# Shaping a minibinder for a CopG family ribbon-helix-helix protein

Target, a CopG family protein from the Terrabacteria group: MASDRPVSLRLPSDLLEQIDRRTRKPDDANDREYGRADAIRGALNRYYETCRRHLARLGLSRSELGLVCEVLNGGMLGWSDDRSAALTVVWAEIADAVQLHPGYGKQWDLSDDAVNDLARRLQAAPYADLVALVDFVERFWADDPEATKAIYPDGES

Starting binder, 65 residues: MNKEMMKLIREFVRLAKIIEFFDSMSEEEKDKLSDDELEFYVDAIDLYEVLEDEFEREARKEKKQ

The predicted pose of the binder on its target:
């Protein structure tokens, strides 16, 4: 009964080598401090770019993203507790919003049919795209404008 | 502790949740991830480890004061 260690922690050595190069210390103390600051900034920027790409794959309009942010605001998010529950929360909460409150999407110019279509699109989305969406919602409500702009710069549909 | 360090701590907590999400996948589930999805997981791990090293260094500085 092995395998409590995920395969993903044993990623290809070339990716691990890239991480090591980014954190490599320079030859003197000032270079060491500068090298660490660059590695942190680089890792942050790369992570934000990856979040941006995955969020963009969902193709959410500004109206759709606004609705998602509002619906998921109070229902955060379970995705650290159980992968299945996290995926269910994303689309189930959206579908429930119009099921329980017909016309819920009107404040975002979305009909009930449009909101149900959104929920179905999210149900079919790849895991990484849903993770990026949930991460964005948490940043939105944490009032982190630098990160939210890096991840969703234009908000255009 | 300044506002930039608090921001990095919040990042660290979020990254831990994301990594745990991917870590909880079975080997079969992980084998189905696309290259893009694996890159997301790697980028989260990369940032997590960089921040972990920085936090450990800060902790050592405080103990030496």
């Amino acid at each position: 009964m092995a395998s409590d260690r995920p395969v993903s922690l044993r990623l290809p050595s070339d990716l691990l080598e890239q991480i090591d190069r980014r954190t490599r210390k320079p030859d003197d103390a000032n270079d060491r401090e500068y090298g660490r600051a660059d590695a942190i900034r680089g890792a942050l920027n790369r992570y934000y770019e990856t979040c941006r790409r995955h969020l963009a794959r969902l193709g959410l309009s500004r109206s759709e993203l606004g609705l998602v942010c509002e619906v998921l605001n109070g229902g955060m998010l379970g995705w650290s507790d159980d992968r299945s529950a996290a995926l269910t929360v994303v689309w189930a909460e959206i579908a429930d919003a119009v099921q329980l409150h017909p016309g819920y999407g009107k404040q975002w110019d979305l009909s009930d049919d449009a909101v149900n279509d959104l929920a179905r699109r999210l149900q079919a989305a790849p895991y990484a795209d849903l993770v990026a969406l949930v991460d964005f919602v948490e940043r939105f409500w944490a009032d982190d404008p630098e990160a939210t702009k890096a991840i969703y710069p234009d908000g255009e549909s | 502790m300044n506002k930039e360090m608090m921001k990095l701590i919040r990042e660290f907590v979020r990254l831990a949740k994301i990594i745990e999400f991917f870590d909880s996948m079975s080997e079969e589930e992980k084998d189905k991830l696309s290259d893009d999805e694996l890159e997301f997981y790697v980028d989260a791990i990369d940032l997590y480890e960089v921040l972990e090293d920085e936090f450990e260094r800060e902790a050592r500085k405080e103990k030496k004061q």

The site on the target spans an N-terminal loop, a largely nonpolar helical surface including I40, L44, Y47, Y127 and V131, and charged residues such as R46, R57 and R139. Nothing here is measured at the bench: all structures and outcomes are computational predictions.

Each design is compared with the parent sequence, the best binder so far, and its mutations carry forward only if it becomes the new parent. Residues belong to the binder unless marked as the target's.

## Helix 3 and its surroundings

What does D36→N/E37→N do?

Result: The design ranks far worse. In the parent, D36 forms a salt bridge with target R57, and E37 hydrogen-bonds to the backbone of target Y127 and A128. The variant cannot be placed reliably, suggesting that this end of helix 3 needs some negative charge.

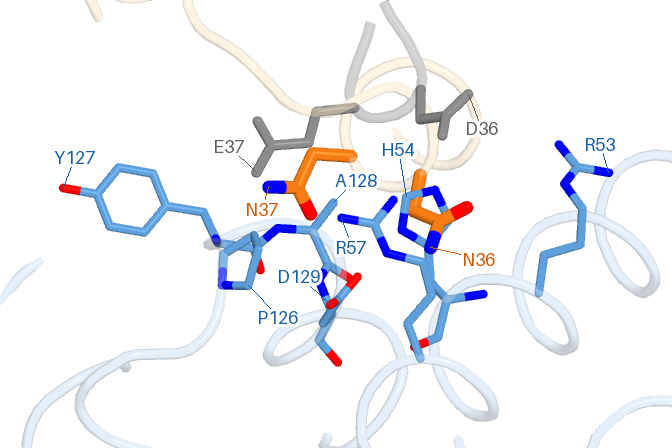
D36→N/E37→N overlaid on the parent's pose near target H54, R57 and A128, with old side chains gray, new ones orange and target residues blue. Dashes in these pictures mark polar contacts in a single prediction; the text counts only contacts that most of the models share.

How does L8→P/I45→V fare?

Result: Predicted binding is much weaker, with no dependable pose. L8 only grazes target I40 and L44, as I45 does target L9. Proline may disrupt helix 1, though its effect is not isolated.

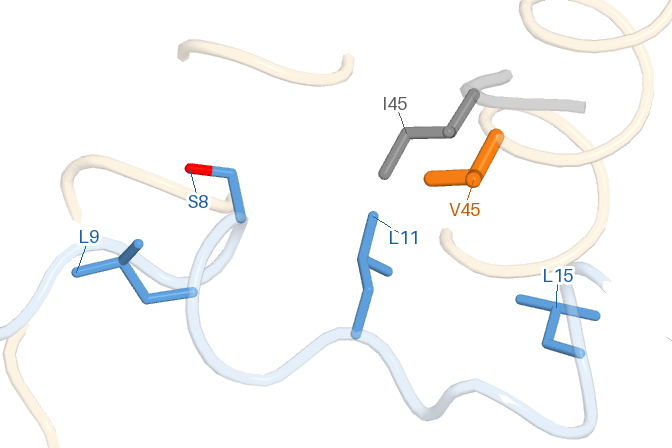
I45→V near target S8, L9, L11 and L15.

What follows from D46→E/R57→D?

Result: It ranks worse. In the parent, D46 pairs with target R46, while R57 lies against the like-charged target R36. Both mutations look electrostatically reasonable, but the new pose is uncertain and the contacts leave the loss unexplained.

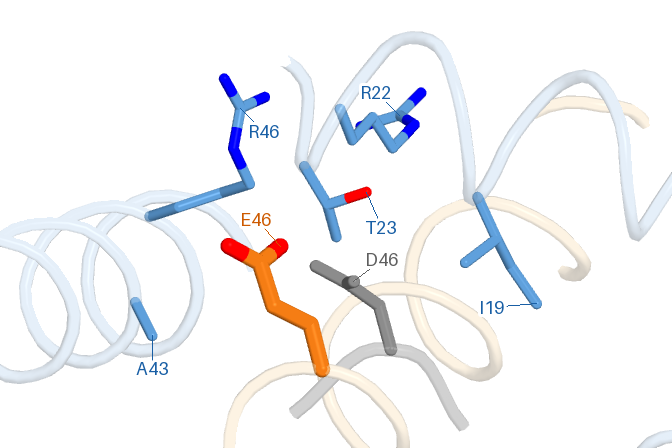
D46→E near target R22, A43 and R46.

What about A44→I?

Result: The modelled interface deteriorates sharply, and no clear pose emerges. A44 rests against target Y47, where a bulky, branched side chain probably lacks room.

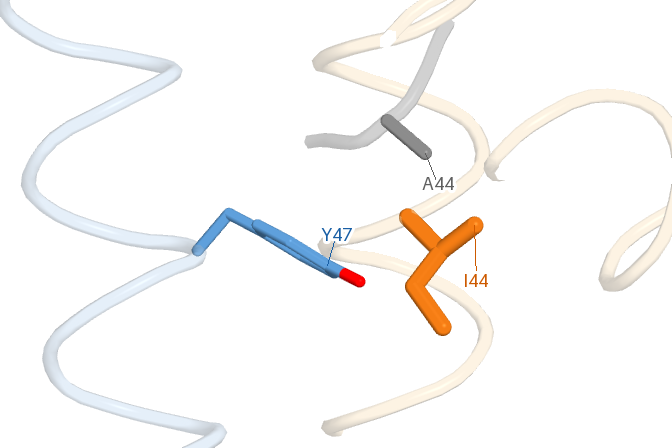
A44→I beside target Y47.

How does E37→D/D46→E compare?

Result: It is predicted to bind more tightly and becomes the parent sequence. The pose shifts, and the shorter D37 trades backbone hydrogen bonds for a salt bridge with target R57, despite approaching the acidic target D129. E46 keeps the bridge to target R46, while I18 leaves target W79. The new charge pair may explain the gain, but neither mutation is tested alone.

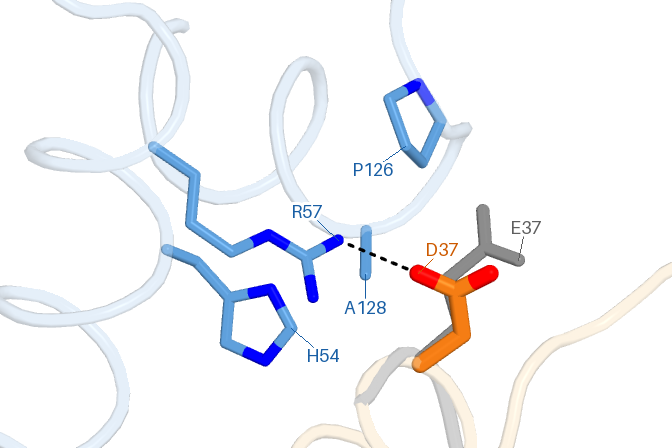
E37→D near target H54, R57 and A128, with the old binder overlaid on the new pose.

What happens with A59→Y/R60→W?

Result: This design ranks much worse. A59 has no lasting target contact, R60 only brushes target R24, and neither aromatic replacement finds a steady partner. The pose shifts, bringing E46 against target T23, but the contacts do not explain so large a drop.

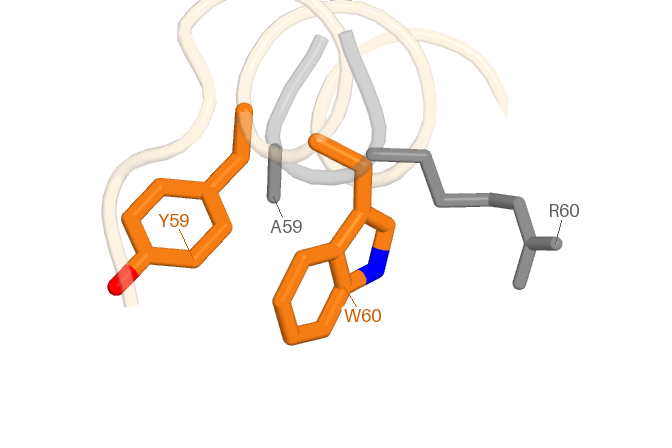
A59→Y/R60→W, with the old binder overlaid on the new pose and no target residue close enough to draw.

## Helix 1 and the adjoining surface

What is the effect of E11→D/E54→D?

Result: Much weaker binding is predicted, without a reliable pose. E11 hydrogen-bonds to target Y48 and pairs with target R139; E54 pairs with target R36 and leans on target I40. Aspartate preserves charge, so reach or its lower helix propensity may matter.

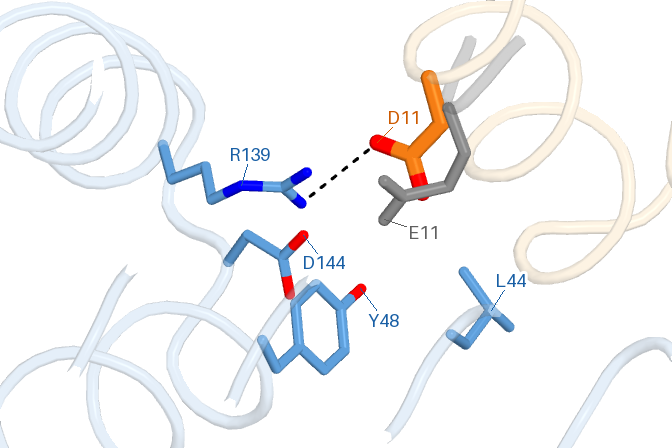
E11→D near target L44, Y48 and R139.

And E11→K?

Result: It ranks far below the parent. In a shifted pose, K11 forms salt bridges with target D135 and E138, but gives up the hydrogen bond to target Y48 and the bridge to target R139. The new pairs apparently cannot replace the old arrangement.

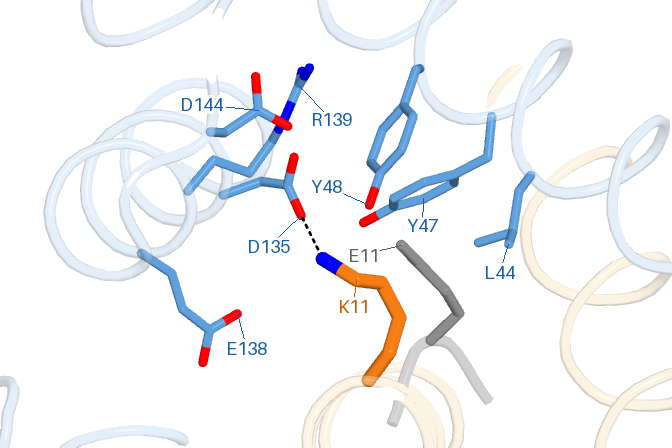
E11→K among target Y48, D135, E138 and R139.

Where does L15→K/F40→Y rank?

Result: It ranks far worse, and its placement is uncertain. L15 touches target Y47, while F40 nestles among target Y47, T50, C51, H54, A128, V131 and A132. Burying a charge or an extra hydroxyl here could be costly.

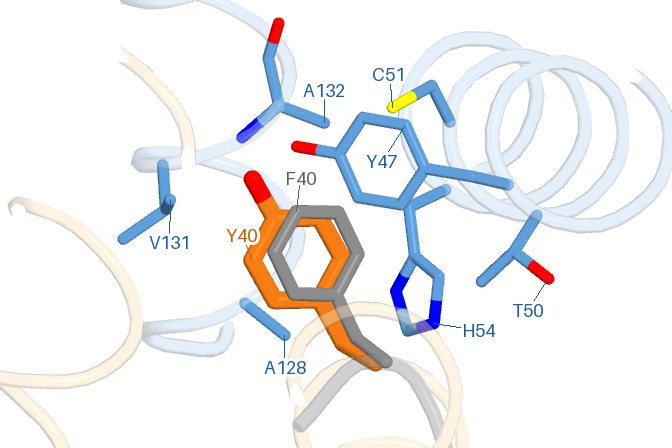
F40→Y overlaid on the parent's pose among target Y47, C51, H54 and V131.

What comes of I9→L/L33→Y?

Result: The modelled interface deteriorates greatly, leaving no trustworthy pose. Neither original residue steadily touches the target, so the contacts offer no explanation. The binder's own packing may be disturbed.

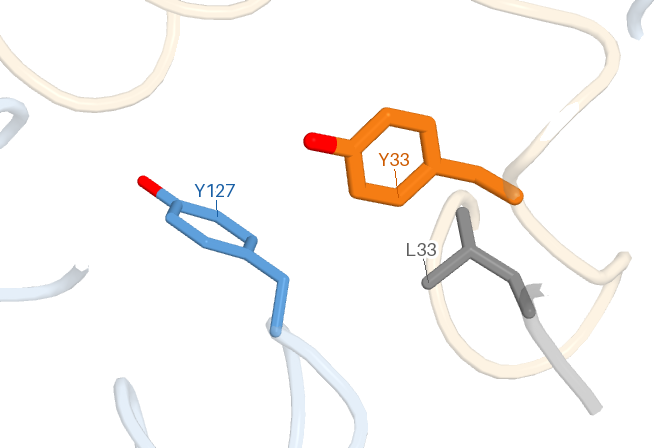
L33→Y near target Y127.

## The charged edges

What does E54→I change?

Result: The binder is predicted to bind far more weakly and has no settled pose. Isoleucine might suit the neighbouring target I40, but it cannot reproduce E54's salt bridge with target R36, a plausible reason for the loss.

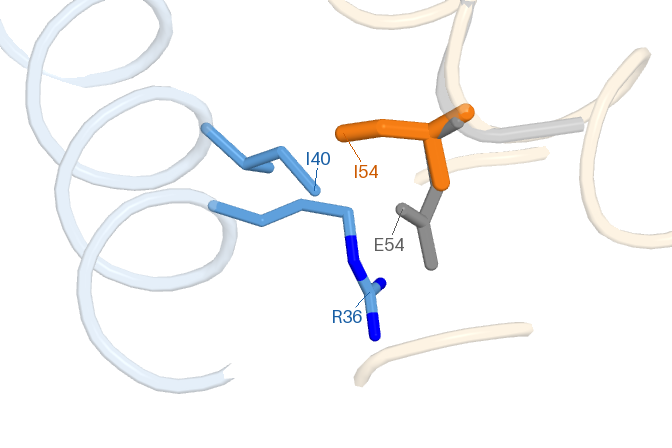
E54→I overlaid on the parent's pose beside target R36 and I40.

How does K7→Y/D36→S turn out?

Result: It ranks much worse, with its position unresolved. The parent's K7 pairs with target E146, and D36 with target R57. Removing either charge could be responsible.

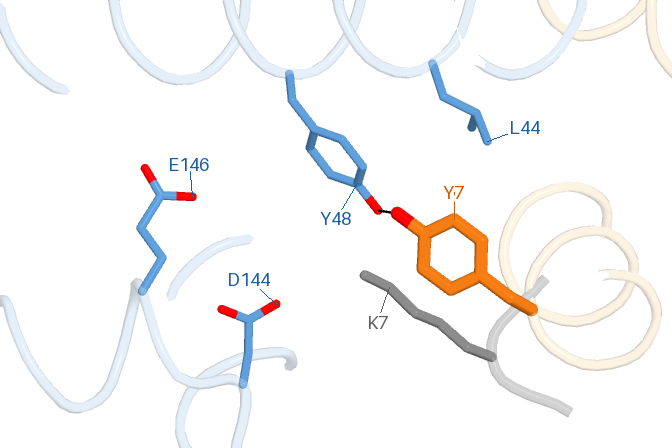
K7→Y near target Y48, D144 and E146.

What about E4→L/E11→D?

Result: Predicted binding weakens greatly. Position 4 has no steady contact before or after. D11 keeps the bonds to target Y48 and R139, but the pose shifts, separating position 11 from target L44, D37 from target R57 and A44 from target Y47. Whether these losses cause the drop is unclear.

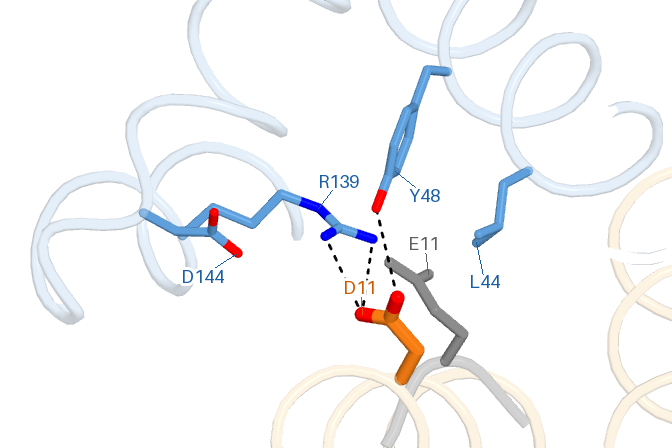
E11→D beside target L44, Y48, R139 and D144.

## Central helix 3 and the loop after helix 1

What happens with L47→Q/E49→P?

Result: The design ranks far worse and yields no convincing pose. L47 sits against target A43, L44 and Y47, while E49 just skims target R5. Glutamine may weaken the nonpolar packing, and proline may kink the helix.

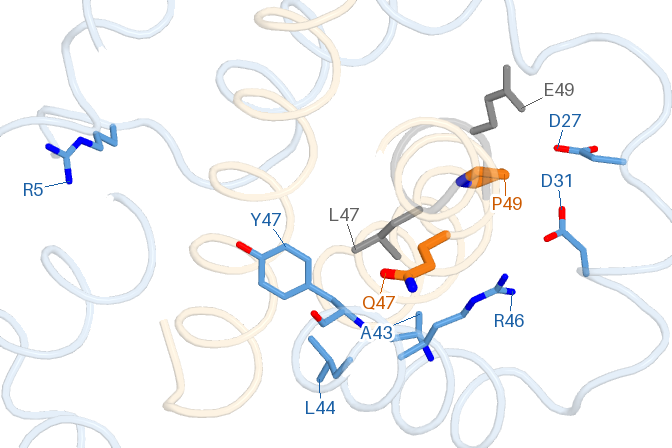
L47→Q/E49→P near target R5, A43, L44 and Y47.

How does M25→L fare?

Result: The modelled interface improves, making this the parent sequence. M25 contacts target R83 and Y127, and L25 keeps only the latter. F22 now meets target V131 and E29 hydrogen-bonds to target Y127, although D37 parts from target R57 and A44 from target Y47. The more compact leucine may help neighbouring residues settle onto the target.

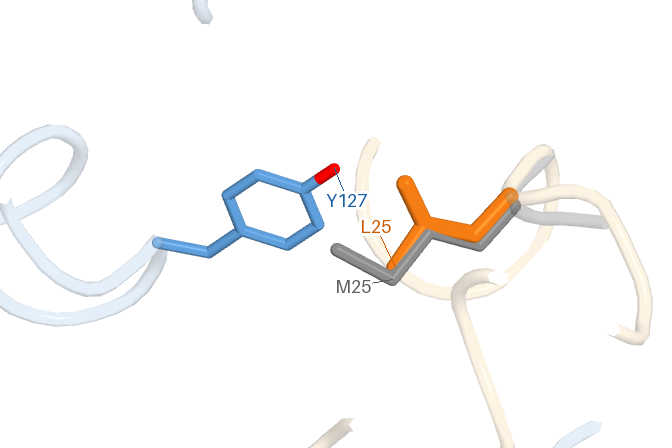
M25→L beside target Y127, with the old binder overlaid on the new pose.

What is the effect of E39→L/D43→Y?

Result: It ranks better, and both mutations are kept. Where E39 has no steady partner, L39 reaches target L15 and I19. Y43 lies against target R46 and T50, replacing D43's salt bridge to target R22 and hydrogen bond to target T50. D37 takes over target R57 from D36 and hydrogen-bonds to target H54. V42 gains target L11, while E11 loses target L44 and F22 loses target V131. Added nonpolar packing plausibly helps, though the credit cannot be divided between the mutations.

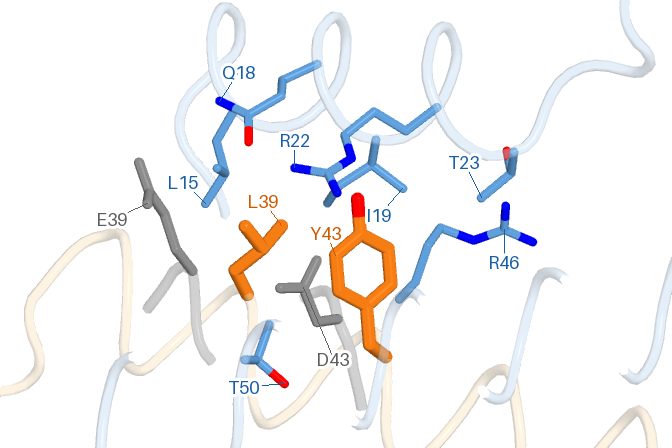
E39→L/D43→Y near target L15, I19, R46 and T50.

## The whole interface

The best design carries M25→L/E37→D/E39→L/D43→Y/D46→E and ranks far better than the start.

Its sequence: MNKEMMKLIREFVRLAKIIEFFDSLSEEEKDKLSDDDLLFYVYAIELYEVLEDEFEREARKEKKQ

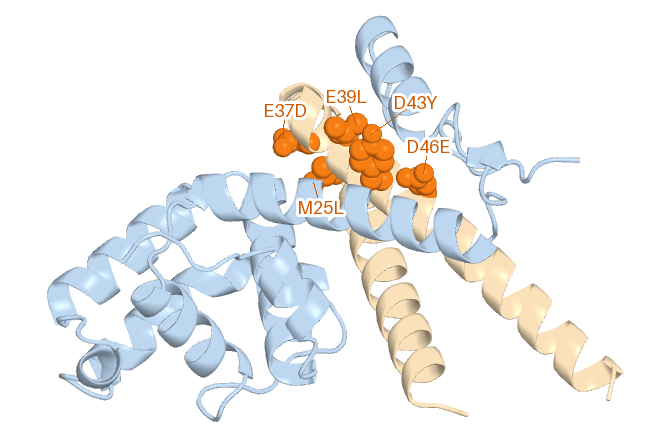
The final complex, with the target pale blue, the binder pale orange and side chains that differ from the start as orange spheres.

The predictions favor a nonpolar centre: F40 in its pocket, with L15, L47 and a small A44 around target Y47. I18 and F21, never mutated here, cover target V131. Leucine is favored at 25, beside target Y127, as is leucine at 39 together with tyrosine at 43.

Around this centre, they favor acids near the target's arginines: glutamate at 11 and 54, and D37 combined with E46. They disfavor lysine at 11 and isoleucine at 44 or 54. Less certainly, because these mutations come in pairs, they argue against prolines within helices, added polarity in the centre, aspartate at 11, and loss of the negative charge at the start of helix 3.